Q: A phenylalanine lies among the leucines and isoleucines on one face of an anti-sigma factor antagonist from Burkholderiales. That protein, or possibly just one domain of it, is the target for an 87-residue minibinder.

Target: MTTTATYKAIGRLDTLNASAVEKNLLALLVDDVQSITMDLSELDFISSAGLRVLLVVAKAAKAKGGKLLVQSLKPSVFEVIKISGFDRIITVQA

Starting binder: MLTKKQKIKMIGPLLAFIIEGFLNEDGEGQERIKEKALSKLKKFSEEYNPEISELYKEAKKEKSPKDFFEKAIGRLLEILFNEISKQ

Co-folded model of the target and the binder:
């Protein structure tokens, strides 16, 4: 069975909360959950620490046969994802 | 040294190469990618970039591919983000 969990990030994903967000996302990948969909519609900012969280979670999901998908990125966050090459690593849905 | 635009053009492809190895390889494949990435880092460190030189010195000390990838990806992301934020 393949199951996808959802997570909504609000405000900022930066050094101050990166560890907590990482822990919460990894906790979703239990039992049959293989994939995560992140709703980024209310995310205003992502730092290098935040990008590292996305990478760690994407690898964990891939190890279970799933993926990390992100949705509804604001233009400023989307530009960071594109320039960093993360659109090659995670699935970006407008 | 390098212009902002040149740094982004250099760092982006290197970061993508390392991340693809981190995600798509395991075992001996990751060791091979680590060695190729170290060679690329050494070349870039010799050519024009003090941040890459410091990364190379730090990353070559890492014994395992896991530790290497974590160090290299994290530092390259920081370098790239700093360049982007100045635009």
């Amino acid at each position: 069975m393949t199951t996808t969990a959802t997570y909504k990030a609000i405000g900022r994903l930066d050094t101050l909360n990166a560890s907590a967000v990482e822990k919460n996302l990894l906790a979703l990948l239990v039992d049959d959950v293989q994939s995560i969909t992140m709703d980024l519609s209310e995310l205003d900012f992502i730092s290098s620490a935040g990008l590292r969280v996305l990478l760690v979670v994407a690898k964990a999901a891939k190890a279970k046969g799933g993926k990390l998908l992100v949705q509804s990125l604001k233009p400023s966050v989307f530009e960071v994802i594109k320039i960093s090459g993360f659109d090659r690593i995670i699935t970006v849905q407008a | 040294m390098l212009t902002k635009k040149q740094k982004i053009k250099m760092i982006g492809p290197l970061l993508a190469f390392i991340i693809e190895g981190f995600l798509n390889e395991d075992g001996e494949g990751q060791e091979r990618i680590k060695e190729k990435a170290l060679s690329k880092l050494k070349k870039f460190s010799e050519e024009y970039n003090p941040e890459i030189s410091e990364l190379y010195k730090e990353a070559k000390k890492e014994k395992s591919p896991k530790d290497f990838f974590e160090k290299a990806i994290g530092r390259l992301l920081e370098i790239l983000f700093n360049e982007i934020s100045k635009q």

How do the two meet?

A: Every structure and outcome here is a computational prediction, and none comes from an experiment. The phenylalanine is the target's Phe86. From the binder's first helix, Ile19 rests against it and Ile89, while Phe22 and Leu23 lie on the target's Leu55 and Lys59. The binder's fourth helix brings Ile73, Leu77, Leu80, Phe81 and Ile84 to the surface. Each substitution is made in the binder and judged against the parent, the best design so far.

Q: What does I19A do?

A: Predicted affinity is higher, and this design becomes the parent. Ile19 lay against the target's Phe86 and Ile89, whereas Ala19 touches Leu55. The binder's Leu23 shifts from Leu55 toward Lys62, its Leu77 reaches Ser48 and Arg52, and its Leu80 loses Ile83. The smaller side chain may let both helices settle differently.

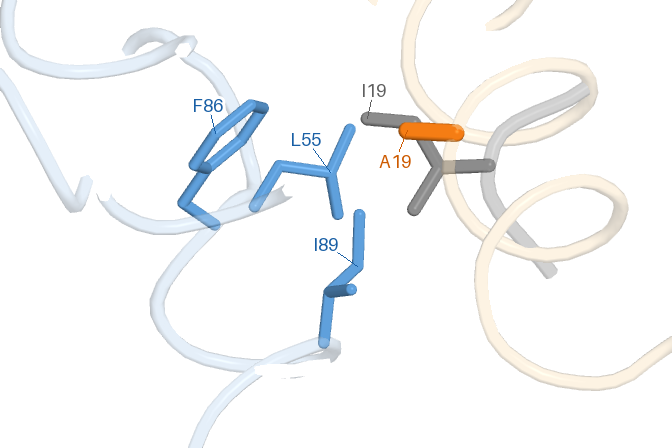
I19A beside the target's Leu55, Phe86 and Ile89, with the old side chain gray, the new one orange and target residues blue. These views use one predicted model apiece and draw its polar contacts as dashes; the text follows the consensus of the predictions, so the two can differ.

Q: What about A16G with I84L?

A: The pair outperforms the parent in silico and is kept. Ala16, in the first helix, grazed the target's Arg88 and Ile89, and Gly16 grazes Ser84, Gly85 and Arg88. Leu84 touches the target's Ile83 more lightly than the isoleucine did. Meanwhile the binder's Leu15 gains Ser84, Ala19 gains Phe86 and Asn24 gains Lys62. Losing a methyl group could allow a closer approach, but neither substitution can be credited alone.

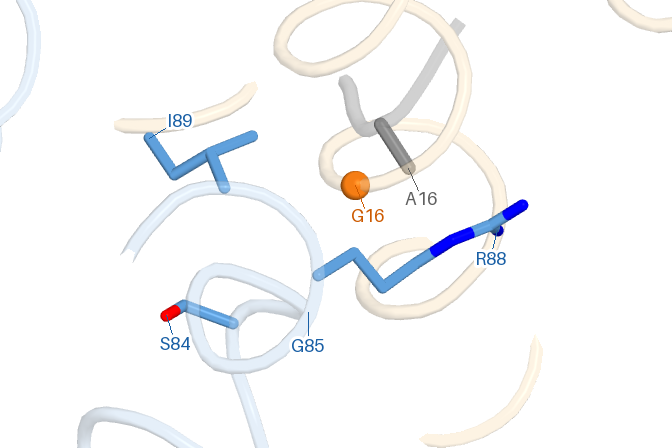
A16G with the target's Ser84, Gly85, Arg88 and Ile89.

Q: And F17E together with F81A?

A: Predicted binding is weaker, so the parent stays. Position 17 only brushes the target's Arg88, as either residue. Phe81, in the fourth helix, covered the target's Ser47, Ser48, Leu51 and Val80, while alanine hardly reaches Ser48. The missing ring is the likelier cause, though this design cannot separate the two.

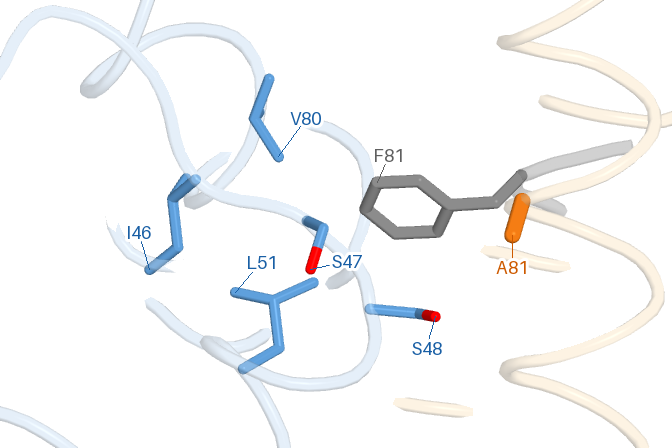
F81A with the target's Ile46, Ser47, Ser48, Leu51 and Val80.

Q: How does P13D with L15I fare?

A: This design is expected to be a stronger binder and takes over as parent. Asp13, like the proline, makes only glancing contact with the target's Arg88. Ile15 keeps Phe86 but gives up the contact Leu15 had with Ser84, and the binder's Ala19 loses Phe86. The contacts do not explain the gain. Removing a proline might steady the first helix, and an acid suits a nearby arginine, but both ideas are conjecture.

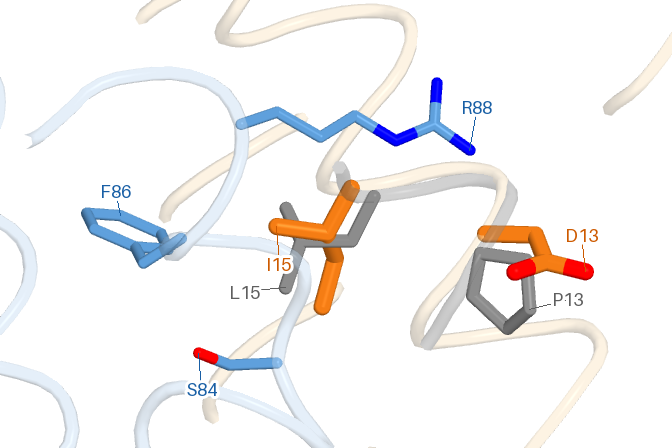
L15I and P13D with the target's Ser84, Phe86 and Arg88.

Q: What happens with E25T?

A: Predicted affinity is about the same, and the parent is retained. The position lies in a binder loop, where glutamate and threonine alike only skim the target's Lys59. The negative charge seems to contribute little there.

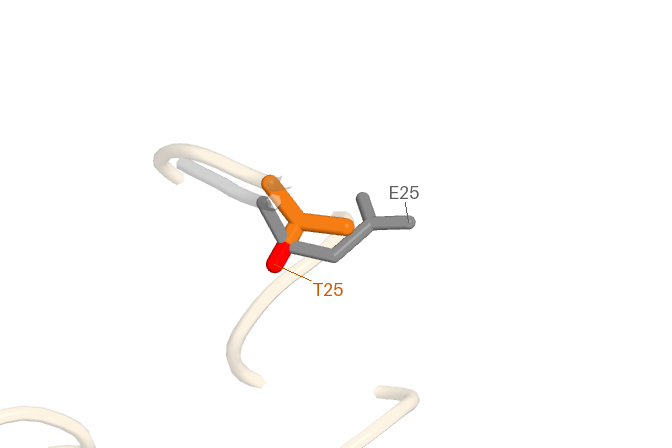
E25T, with no target residue near enough to be drawn.

Q: And E20D combined with E25M?

A: That is predicted to be very harmful, and it is dropped. Glu20, in the first helix, lay along the target's Arg88 and formed a salt bridge with it. Aspartate has the same charge but is one carbon shorter, and it merely grazes Arg88 and Ile89. Met25 loses the faint contact with Lys59. Since position 25 tolerates threonine, the broken salt bridge is the main suspect, although methionine may share the blame.

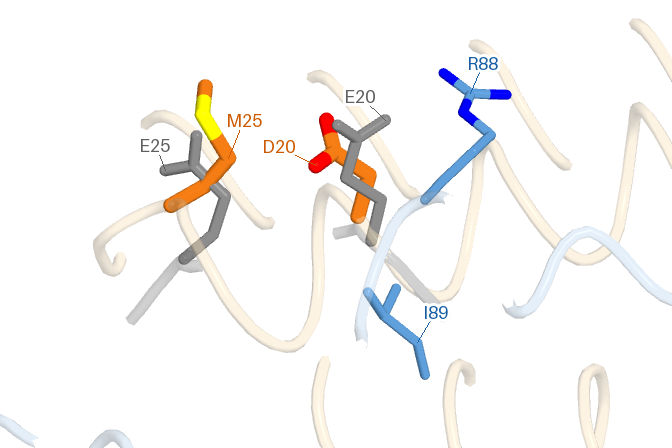
E20D and E25M with the target's Arg88 and Ile89.

Q: What does F81A do by itself?

A: It underperforms the parent in silico and is discarded. The ring's contacts with the target's Ser47, Ser48, Leu51 and Val80 vanish, leaving Ala81 with no lasting partner, and the binder's Ala19 loses Ile89. This substitution is costly without F17E, presumably because a methyl group cannot cover such a broad patch.

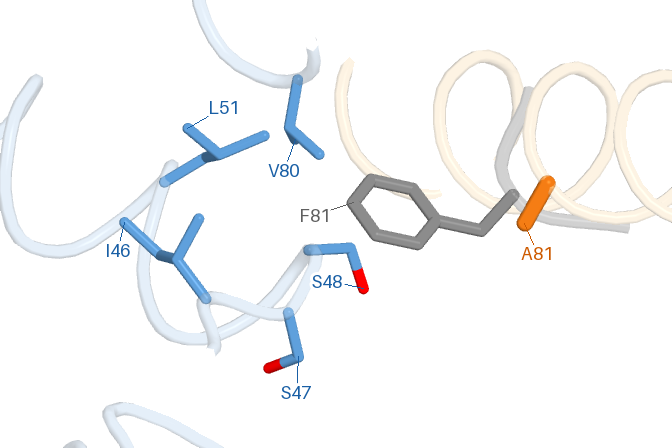
F81A and the target's Ile46, Ser47, Ser48, Leu51 and Val80.

Q: What about its neighbor, with L80I?

A: Predicted affinity is lower, so leucine stays. Leu80 rests on the target's Ile83 and Ser84, while isoleucine keeps only Ile83. The two are equal in size, but isoleucine branches closer to the backbone, which probably puts its bulk in the wrong place to meet Ser84.

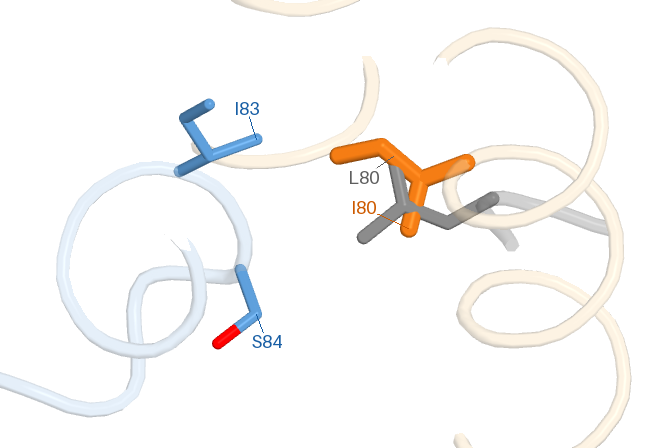
L80I with the target's Ile83 and Ser84.

Q: How does G16S turn out?

A: Predicted binding is much weaker, and glycine is retained. Ser16 brushes the target's Ser84, Gly85 and Arg88 as glycine did, and adds Ile89. However, the binder's Glu20 loses its salt bridge to Arg88. There may be so little room here that even serine disturbs the neighboring pair, which would fit the earlier gain when alanine gave way to glycine alongside I84L.

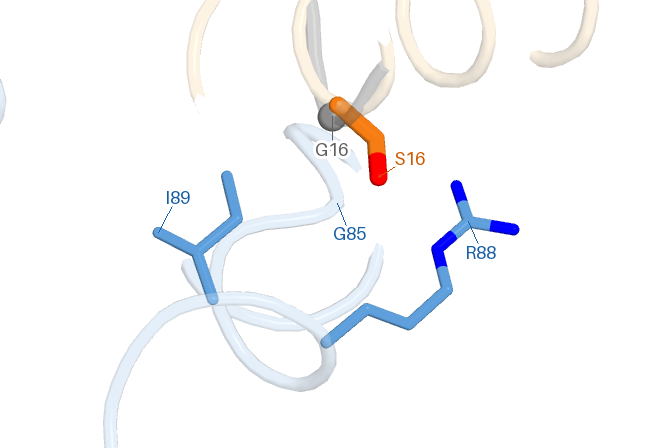
G16S with the target's Gly85, Arg88 and Ile89.

Q: And F81H?

A: The design is expected to be a far weaker binder and is set aside. His81 still lies on the target's Ser47 and Ser48, and even forms a hydrogen bond to the Ser48 backbone, but it loses Leu51 and Val80. Those nonpolar side chains apparently need a large nonpolar partner, which neither histidine nor alanine supplies. The new hydrogen bond does not make up for it.

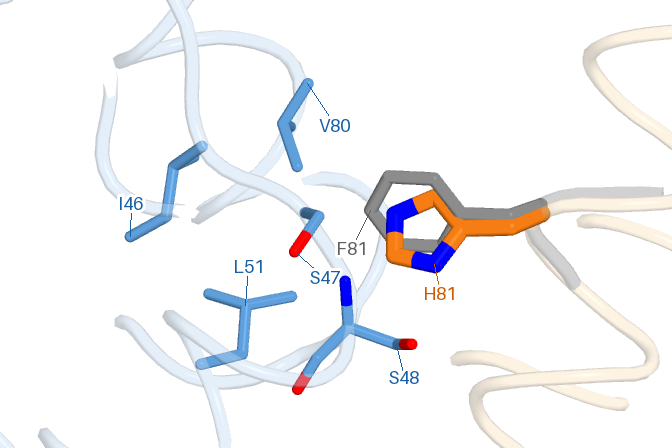
F81H with the target's Ile46, Ser47, Ser48, Leu51 and Val80.

Q: What comes of N24T?

A: It is predicted to be harmless but no help, so the parent stands. Asn24, in the first helix, leans on the target's Lys62, while threonine has no consistent contact. Touching that flexible lysine from this position seems to be worth little.

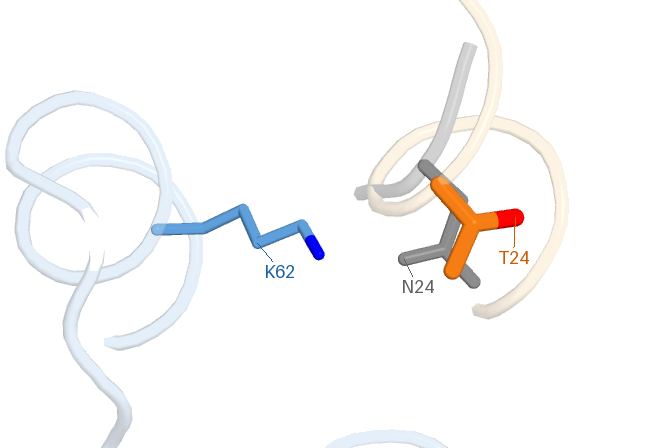
N24T with the target's Lys62.

Q: What about I18M with F22Y?

A: Predicted binding is stronger, and both pass into the new parent. Position 18 has no stable contact with the target before or after. Tyr22 does what Phe22 did, lying on the target's Leu55 and Lys59 with a backbone-mediated hydrogen bond to Lys59. Elsewhere, the binder's Ile73 gains Phe86. A subtle repacking could be responsible, but the contacts do not show which substitution matters.

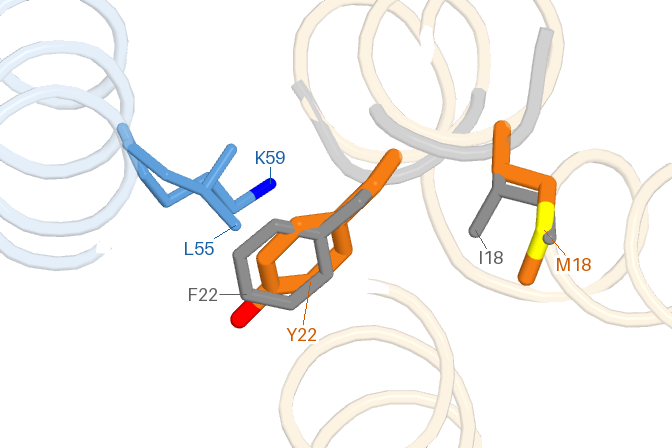
F22Y and I18M with the target's Leu55 and Lys59.

Q: And Y48M with G74P?

A: Predicted affinity is essentially unchanged, and neither is carried forward. The binder's position 48, in its second helix, stays clear of the target. In the fourth helix, Pro74 sits against the target's Arg52, which glycine hardly reached. But the binder's Ile15 loses Ser84, a contact present in this parent, while Ile73 loses Phe86 and Leu77 loses Ser48. The gain and the losses may cancel.

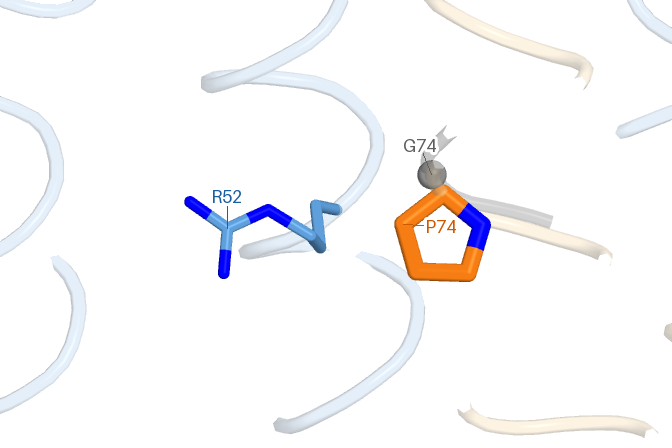
G74P with the target's Arg52.

Q: What does E25T do in the current parent?

A: The design performs about as well in silico, and Glu25 remains. Where glutamate skimmed the target's Lys59, Thr25 now has a hydrogen bond to it involving the backbone. Such a bond at the edge of the interface probably just replaces one with water.

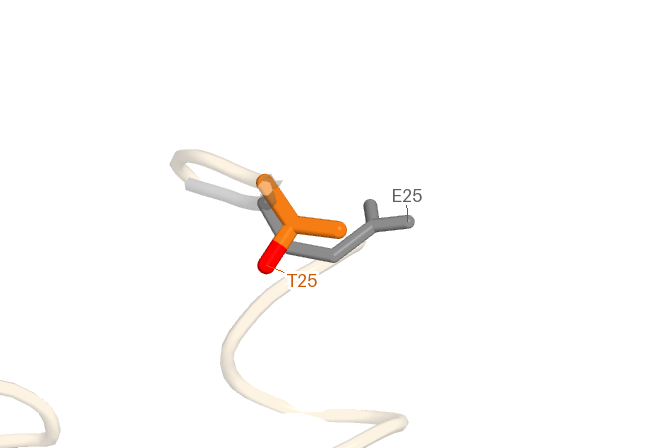
E25T, shown without target residues because none is close enough.

Q: And if F17E accompanies E25T?

A: The pair is predicted to be neutral and is not adopted. Thr25 again bonds to the target's Lys59, Glu17 grazes Arg88 as phenylalanine did, and the binder's Ile15 loses Ser84. As E25T alone changes little, F17E appears tolerated too. Simply placing an acid near Arg88 does not seem to be enough for a gain.

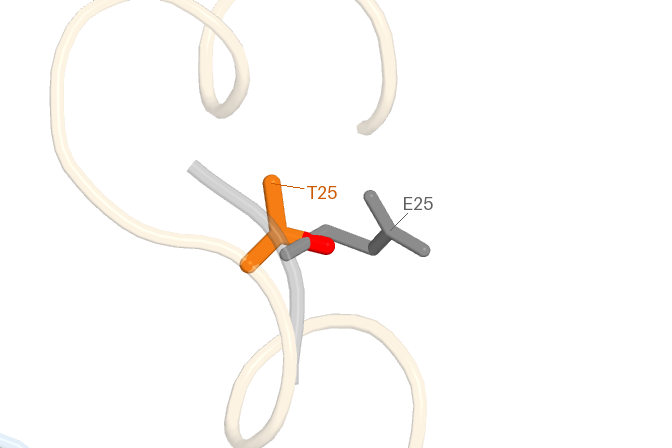
E25T, with no target residue within drawing range.

Q: What about M10K?

A: Predicted binding holds level, and the parent is kept. Neither methionine nor lysine at this first-helix position makes a persistent contact with the target, which probably explains why the added charge is tolerated.

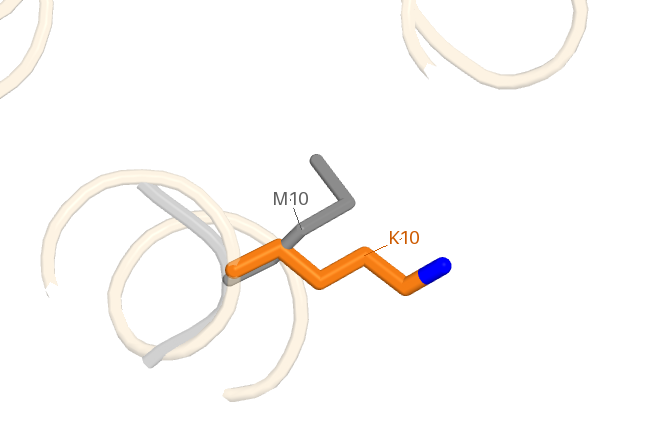
M10K, with no target residue close enough to appear.

Q: Which design is best overall?

A: The one made with I18M and F22Y, which also inherits I19A, A16G, I84L, P13D and L15I. Its predicted binding is far stronger than the starting binder's, and its interface is modelled with confidence.

Final binder: MLTKKQKIKMIGDLIGFMAEGYLNEDGEGQERIKEKALSKLKKFSEEYNPEISELYKEAKKEKSPKDFFEKAIGRLLEILFNELSKQ

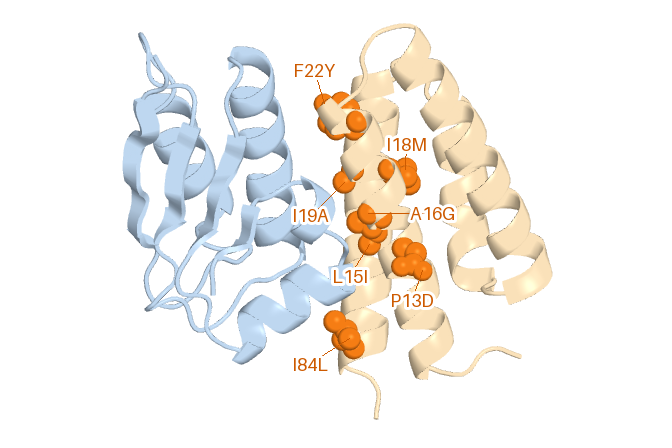
The final complex, with the target pale blue, the binder pale orange and side chains that differ from the start as orange spheres.

Q: What does this target want from a binder?

A: The predictions favor two helices laying nonpolar side chains across the site. On the binder's fourth helix, Phe81 covers the target's Ser47, Ser48, Leu51 and Val80, and Leu80 meets Ile83 and Ser84. Ile73 and Leu77 reach the target's Phe86 and, respectively, Leu55 and Leu51, while Leu84 touches Ile83.

On the first helix, the predictions favor small residues, Gly16 and Ala19, and a glutamate at 20 that can reach the target's Arg88. Around them, Ile15 meets the target's Ser84 and Phe86, an aromatic ring at 22 lies on Leu55 and Lys59, and Leu23 spans Ala58, Lys59, Lys62 and Ile89.

They disfavor a small or polar residue at binder position 81, isoleucine at 80 or 19, serine at 16 and probably a shorter acid at 20. Positions 10, 17 and 24, and threonine at 25, look tolerant, and an extra hydrogen bond brings no predicted benefit at either 25 or 81.